The starting design is a nanobody (VHH) modelled against an MliC family protein from Silvimonas.

Target sequence: MLHLAQKALVTGLLALPALAWATPEQINGRYECANGQAFTVQSNAEMSHVRIRYAYRILDLAQTPVASGAAWGDGEWLWHSKGADSFLEHDGNMIAFECHKVAD

Starting design: QVQLVESGGGLVQAGGSLRLSCAASGYTFSDYNMGWYRQAPGKERELVAGISAIGGSTYYADSVKGRFTISRDNAKNTVYLQMNSLKPEDTAVYYCAAGFFRRGLADYWGQGTQVTVSS

Predicted structure:
């Protein structure tokens, strides 16, 4: 009697720390800023991309790594968000300071 | 309990420089955006410079861009405004402020420090 011992492949499931992931509902909407700027944000379902309507422009930004919070950029524009606070940069210059999603 | 105390204001000739300081206490300083506002007589208060708690990025109003520099030292709970190439139109009371919520301006305000720029 031949016993075939199949070695079970142990697939290690890496349990990532439970982060408080933002949803599209949480970030989509109109933003108003301390310096009088305003814009709207709409993300795809995966939150890998956002579309921002600012002034006469439509910005299509891809998620970019940051040390804290979340950011989306295209090399020219950057939207950086953490909690209820965010800001918008153009060419490394902040043009919208202390931006918050408004109710509605 | 929350206190913001400005210092470094005064009288200066046009083309001169001043450095404002704002010592903060009674809250977690590193968690708040900080800003400098100014108000001239008969004018509304305006934001002239801001520094974000997110990554330390800075904002400047067009009227001061290239002349003013905001910075913060989280170890000393202090925010600074370096003002160079001062003009008579920079004459105002300067206020340090912490945080911002729509329609209510900043959460906390200093008492202000007078800056007077003579021709």
């Amino acid at each position: 009697m031949l016993h075939l011992a199949q070695k079970a492949l142990v697939t290690g499931l890496l349990a990532l720390p439970a982060l408080a992931w933002a949803t599209p509902e949480q970030i989509n909407g109109r933003y108003e800023c301390a310096n009088g700027q305003a814009f709207t944000v709409q993300s795809n379902a995966e939150m890998s991309h956002v579309r921002i309507r600012y002034a006469y422009r439509i910005l299509d930004l891809a998620q970019t790594p940051v040390a804290s919070g979340a950011a989306w950029g295209d090399g020219e524009w950057l939207w950086h968000s953490k909690g209820a606070d965010s800001f918008l940069e153009h060419d490394g210059n902040m043009i919208a300071f202390e931006c918050h999603k408004v109710a509605d | 309990q929350v206190q913001l105390v400005e210092s470094g204001g005064g009288l200066v000739q046009a083309g001169g420089s001043l450095r404002l300081s704002c010592a903060a206490s009674g809250y977690t300083f590193s968690d708040y955006n900080m800003g400098w506002y100014r108000q001239a007589p008969g004018k509304e208060r305006e934001l002239v410079a801001g520094i974000s708690a997110i990554g330390g990025s800075t904002y400047y109003a067009d009227s001061v861009k290239g002349r003013f520099t905001i910075s913060r030292d989280n170890a000393k709970n202090t925010v600074y405004l370096q003002m160079n190439s001062l003009k008579p139109e920079d004459t105002a009371v300067y206020y340090c402020a912490a945080g911002f919520f729509r329609r209510g301006l900043a959460d906390y305000w200093g008492q202000g420090t007078q800056v007077t720029v003579s021709s």

Numbering is sequential along each chain, not by an antibody scheme. The binder's CDR2 lies across the target's strands: Ser52, Ile54 and Ser57 gather around target Phe87, while Tyr59 rests against target Asn35, Met94 and Phe97. Framework Leu47 also meets Phe97. Asn33 in CDR1 hydrogen-bonds to target Asp85 and Glu98, and Phe100 in CDR3 lies against target Ala34, Glu98 and His100.

All structures and outcomes here are computed predictions, plausible but untested by measurement. Each design is built on, and compared with, the best so far, called the reference.

## Design 1: I54H and Y59A

I54H with Y59A on the target: probable large impairment. In the reference, binder Ile54 nestles among target His80, Lys82, Asp85 and Phe87, and binder Tyr59 covers Met94 and Phe97. The variant cannot be placed reliably. Both edits plausibly sacrifice nonpolar packing, but their effects cannot be separated here.

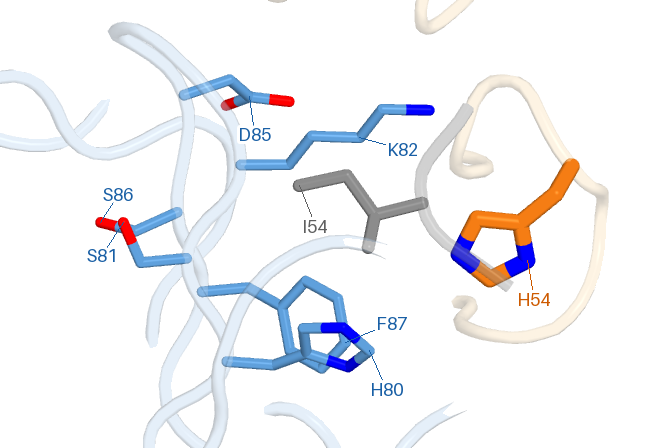
I54H overlaid on the reference pose, old side chain gray and new orange, with target His80, Lys82, Asp85 and Phe87 in blue. Throughout, dashed lines are the polar contacts of just the one model drawn; only those that persist from model to model count as bonds in the text.

## Design 2: G55T

Predicted affinity after G55T stands far above that of the reference. Gly55 in CDR2 has no consistent partner, whereas threonine reaches target His80 and Phe87. Its short branched side chain probably fills vacant space beside these rings. G55T is carried forward.

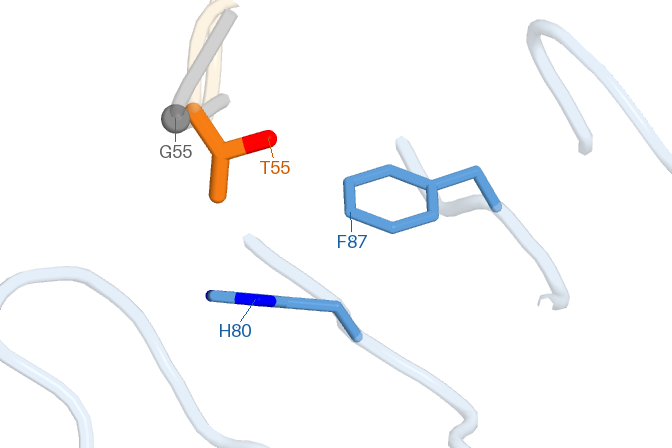
G55T beside target His80 and Phe87.

## Design 3: I51V and F100T

Seemingly, the I51V/F100T variant's predicted affinity is higher than the reference's. Binder position 51 grazes target Phe97 either way. Binder Phe100 leans on target Glu98 and bonds to it through the backbone, while threonine only brushes it. These contacts do not explain the gain, and neither edit can claim it alone. Both are kept.

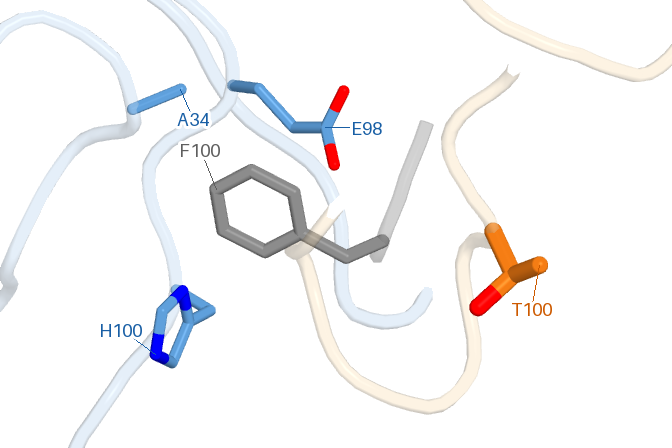
F100T beside target Ala34, Glu98 and His100.

## Design 4: I54Y

I54Y on the target: probable impairment. Of isoleucine's target partners, tyrosine keeps Lys82 but loses His80, Asp85 and Phe87. Binder Ser57 replaces Ser52 against Phe87, and binder Phe101 picks up target Phe97. The long, flat ring seems to fit this spot less well than compact isoleucine.

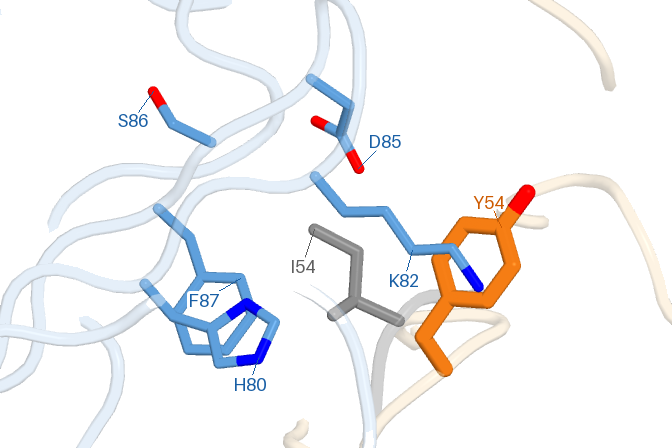
I54Y among target His80, Lys82, Asp85 and Phe87.

## Design 5: V51A and G104N

Computed affinity after V51A and G104N stands below that of the reference. Binder position 51 still grazes target Phe97. In CDR3, position 104 shifts its faint contact from target Glu98 and His100 to Ala34, and Phe101 gains target Phe97. Such small changes leave the cause unclear.

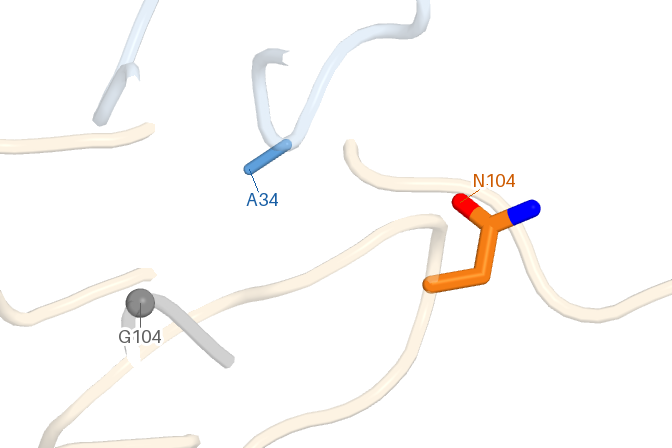
G104N near target Ala34, with the old binder overlaid on the new pose.

## Design 6: G99R and F101N

The G99R/F101N variant's modelled affinity seems about the same as the reference's. In CDR3, Arg99 forms a salt bridge with target Glu98, which glycine hardly reaches, and position 101 moves from target Asp85 to His100. Binder Ile54 adds target Ser86. The edits may offset each other, or each may matter little. Neither is kept.

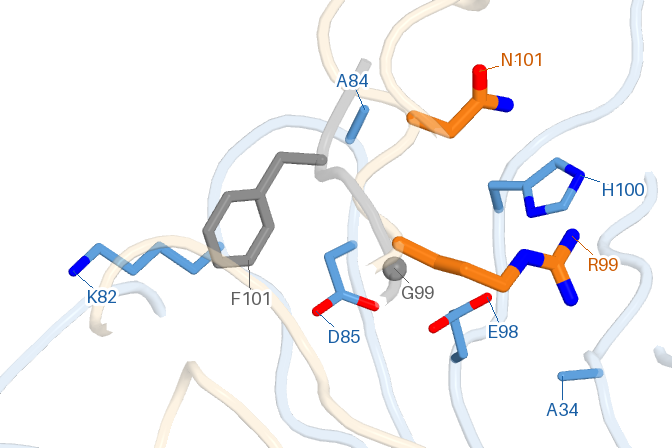
G99R and F101N with target Asp85, Glu98 and His100.

## Design 7: Y59S

Y59S on the target: probable severe impairment. Binder Tyr59 spans target Asn35, Met94 and Phe97, and with serine no dependable pose emerges. Serine retains a hydroxyl but lacks the ring, which suggests that the methionine and phenylalanine need a broad surface over them.

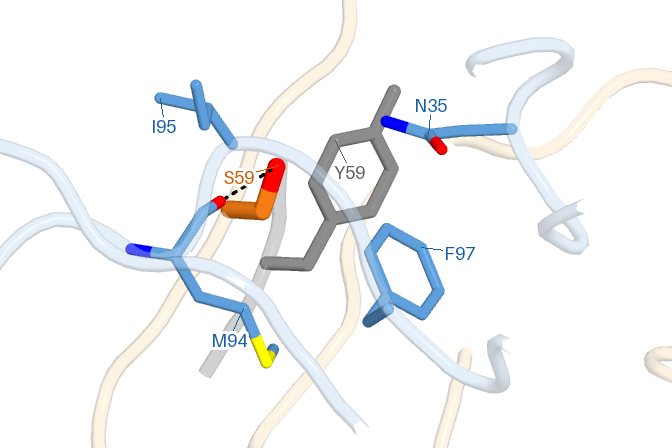
Y59S facing target Asn35, Met94, Ile95 and Phe97.

## Design 8: F101I

Expected affinity after F101I stands far below that of the reference. Binder Phe101 rests on target Asp85, whereas isoleucine only skims target His100. Losing the ring may not be the whole explanation, since asparagine is tolerated here alongside G99R. Isoleucine's branching near the backbone may disturb CDR3.

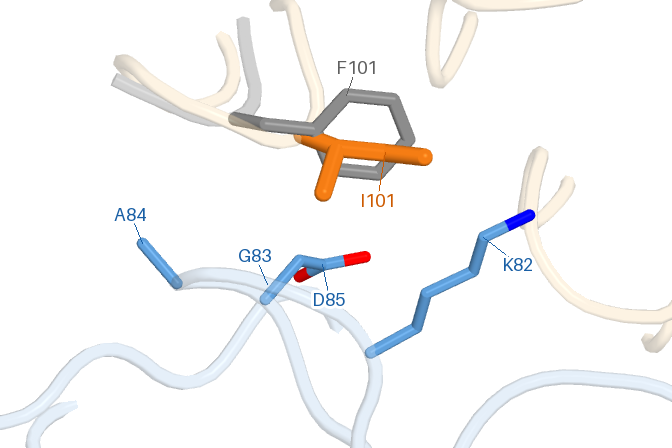
F101I beside target Lys82, Gly83, Ala84 and Asp85.

## Design 9: L105Y

Seemingly, L105Y leaves predicted affinity about where the reference has it. Leu105 in CDR3 scarcely meets target Glu98, while tyrosine lies against target His100 and hydrogen-bonds to it. The new bond may merely repay the cost of displacing water from both partners. Leucine stays.

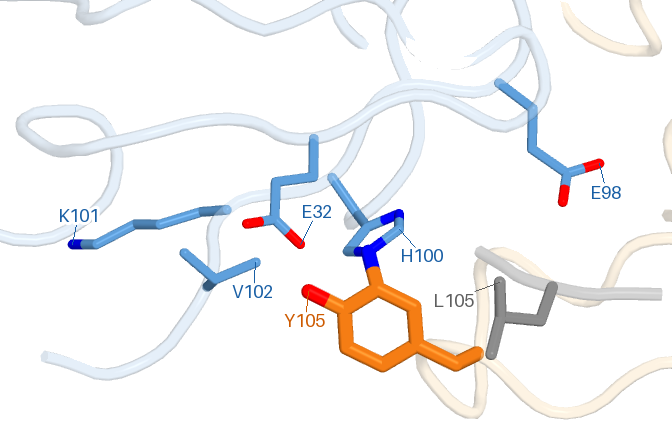
L105Y near target Glu98 and His100.

## Design 10: N33K

N33K on the target: probable major impairment. Binder Asn33 hydrogen-bonds to target Asp85 and Glu98 and sits against Phe97. Lysine complements the acids in charge, yet the variant has no trustworthy placement. The site likely depends on the length and bonding geometry of a short amide.

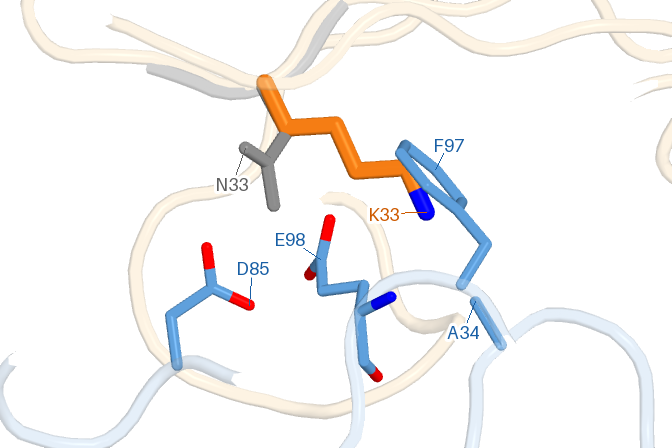
N33K overlaid on the reference pose, with target Asp85, Phe97 and Glu98.

## Design 11: S57A and A106V

Predicted affinity after S57A and A106V falls far below that of the reference. Binder Ser57 hydrogen-bonds to target Glu89, while Ala106 in CDR3 just brushes target Glu98. The variant's pose is uncertain. Removing the serine hydroxyl is a plausible cause, though added bulk at 106 cannot be excluded.

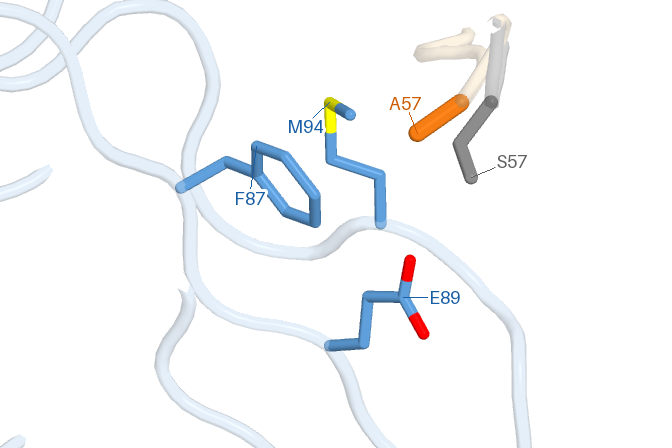
S57A beside target Phe87, Glu89 and Met94.

## Design 12: T55M

The T55M variant's computed affinity appears much lower than the reference's. Binder Thr55 sits on target Phe87, but methionine reaches to target Ala67 instead. Binder Ser57 also trades its hydrogen bond with Glu89 for contact with Phe87. Position 55 seems to reward a short side chain over either none or a long one.

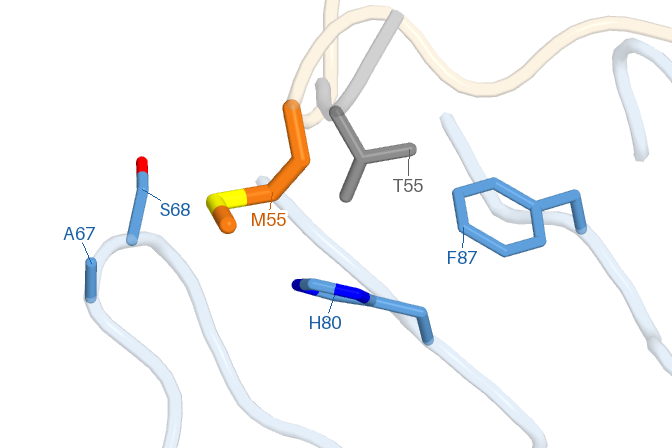
T55M with target Ala67, Ser68, His80 and Phe87.

## Design 13: V51P

V51P on the target: probable heavy impairment. Binder Val51 makes only glancing contact with target Phe97, yet proline leaves the complex without a reliable arrangement. Proline restricts the backbone and removes its amide hydrogen, so it may distort the base of CDR2.

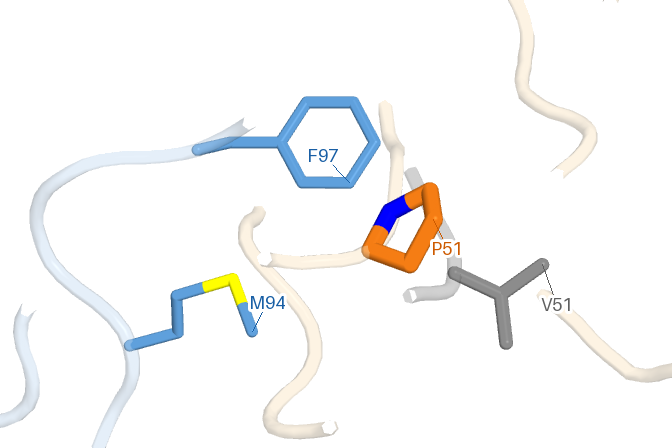
V51P overlaid on the reference pose, near target Met94 and Phe97.

## Design 14: G50T

Modelled affinity after G50T stands far below that of the reference. Gly50, at the start of CDR2, lies just within reach of target Phe97, and the threonine variant finds no convincing pose. The absence of a side chain here may be what gives that ring room.

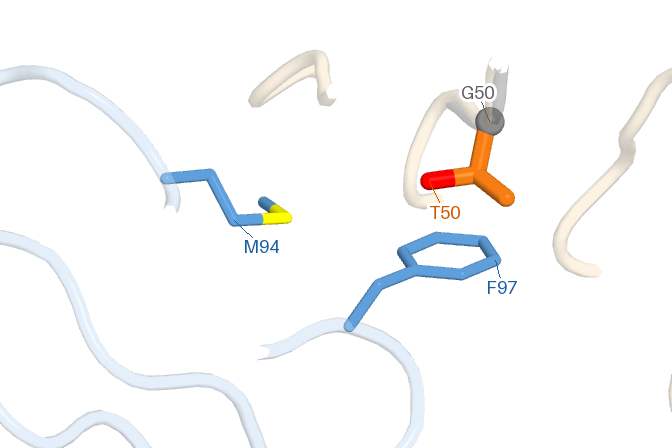
G50T overlaid on the reference pose, near target Met94 and Phe97.

## Design 15: S52T

Seemingly, the S52T variant's predicted affinity is far lower than the reference's. Threonine keeps serine's contact with target Phe87 and adds Phe97. However, binder Asn33 loses Phe97 and binder Ile54 loses target Asp85. One extra methyl group may be enough to wedge a close-fitting interface apart.

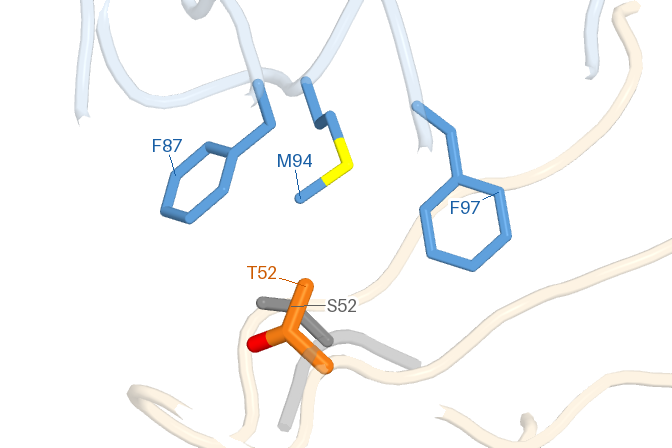
S52T among target Phe87, Met94 and Phe97.

## Design 16: G50V

G50V on the target: probable large impairment. The binder glycine's light touch on target Phe97 gives way to an uncertain pose. Valine resembles threonine in shape but is nonpolar, so their shared result points to bulk or backbone strain more than polarity.

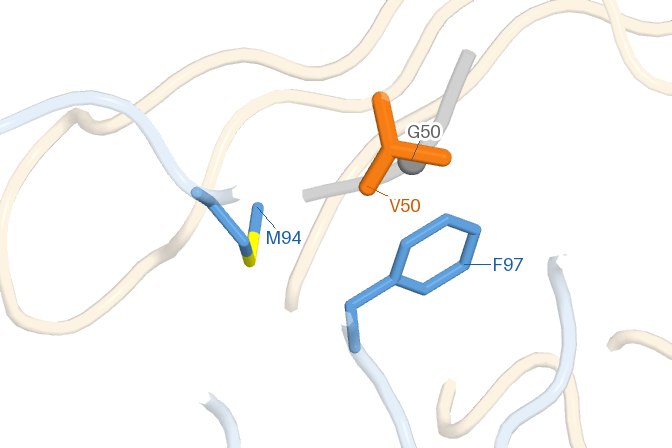
G50V near target Met94 and Phe97.

## Design 17: T100H

Predicted affinity after T100H stands above that of the reference. Binder Thr100 grazes target Glu98, and the histidine has no lasting target contact at all. Elsewhere, binder Ile54 gains target Ser81, Tyr59 hydrogen-bonds to target Asn35, and Phe101 meets target Lys82. The benefit is probably indirect, perhaps through the shape of CDR3. T100H is carried forward.

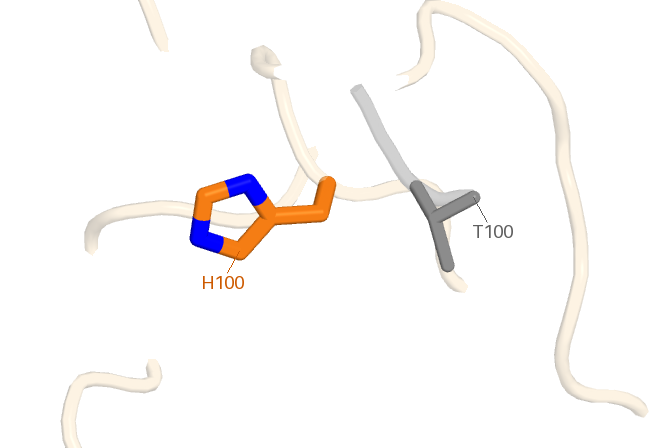
T100H, with no target residue close enough to be drawn.

## Design 18: Y59S and G99H

The Y59S/G99H variant's expected affinity seems far lower than the reference's, and its placement is unresolved. In the reference, binder Tyr59 bonds to target Asn35 and covers Met94 and Phe97, while binder Gly99 hardly meets Glu98. Y59S alone is highly damaging in an earlier background and could suffice here, leaving the effect of G99H unknown.

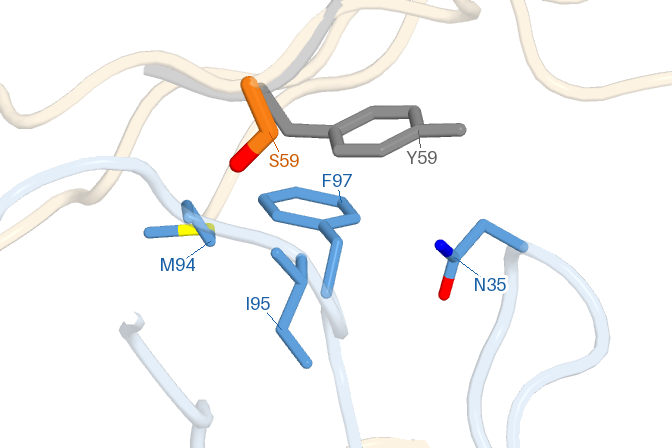
Y59S overlaid on the reference pose, facing target Asn35, Met94, Ile95 and Phe97.

## The final design

The best is design 17, which carries I51V, G55T and F100H. It has a confidently modelled interface and is predicted to bind far better than the start.

Final sequence: QVQLVESGGGLVQAGGSLRLSCAASGYTFSDYNMGWYRQAPGKERELVAGVSAITGSTYYADSVKGRFTISRDNAKNTVYLQMNSLKPEDTAVYYCAAGHFRRGLADYWGQGTQVTVSS

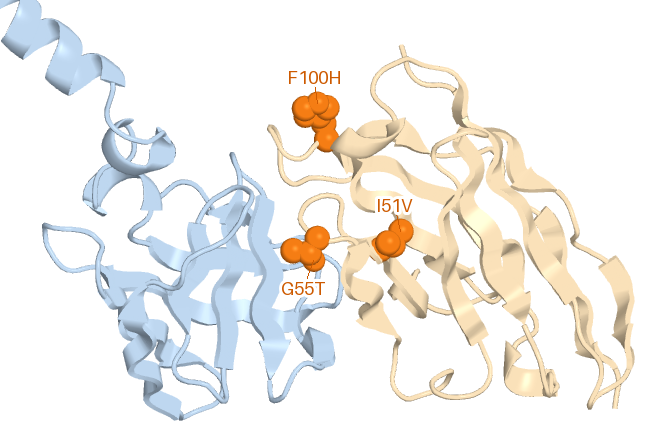
The final complex, with the target pale blue, the binder pale orange and side chains that differ from the start as orange spheres.

## What this target wants

The predictions favor a close fit around target Phe87 and Phe97. On the binder, that means compact, nonpolar Ile54 and short Thr55 against the target's His80 and Phe87, and aromatic Tyr59 across its Asn35, Met94 and Phe97. Binder Leu47 adjoins that patch but is untested. Short polar side chains suit the target's acids: Asn33 for Asp85 and Glu98, and probably Ser57 for Glu89.

In CDR3, the favored design sets Phe101 against target Lys82 and Gly83, with backbone hydrogen bonds to Ala84 and Asp85, and Leu105 against target His100. Histidine at binder position 100 appears to help without steady contact of its own.

The predictions argue against adding bulk at binder positions 50 and 52, or placing proline at 51, a ring at 54, a long side chain at 55, a small one at 59, lysine at 33 or isoleucine at 101. They also give little reason to add a contact when it displaces those already in place.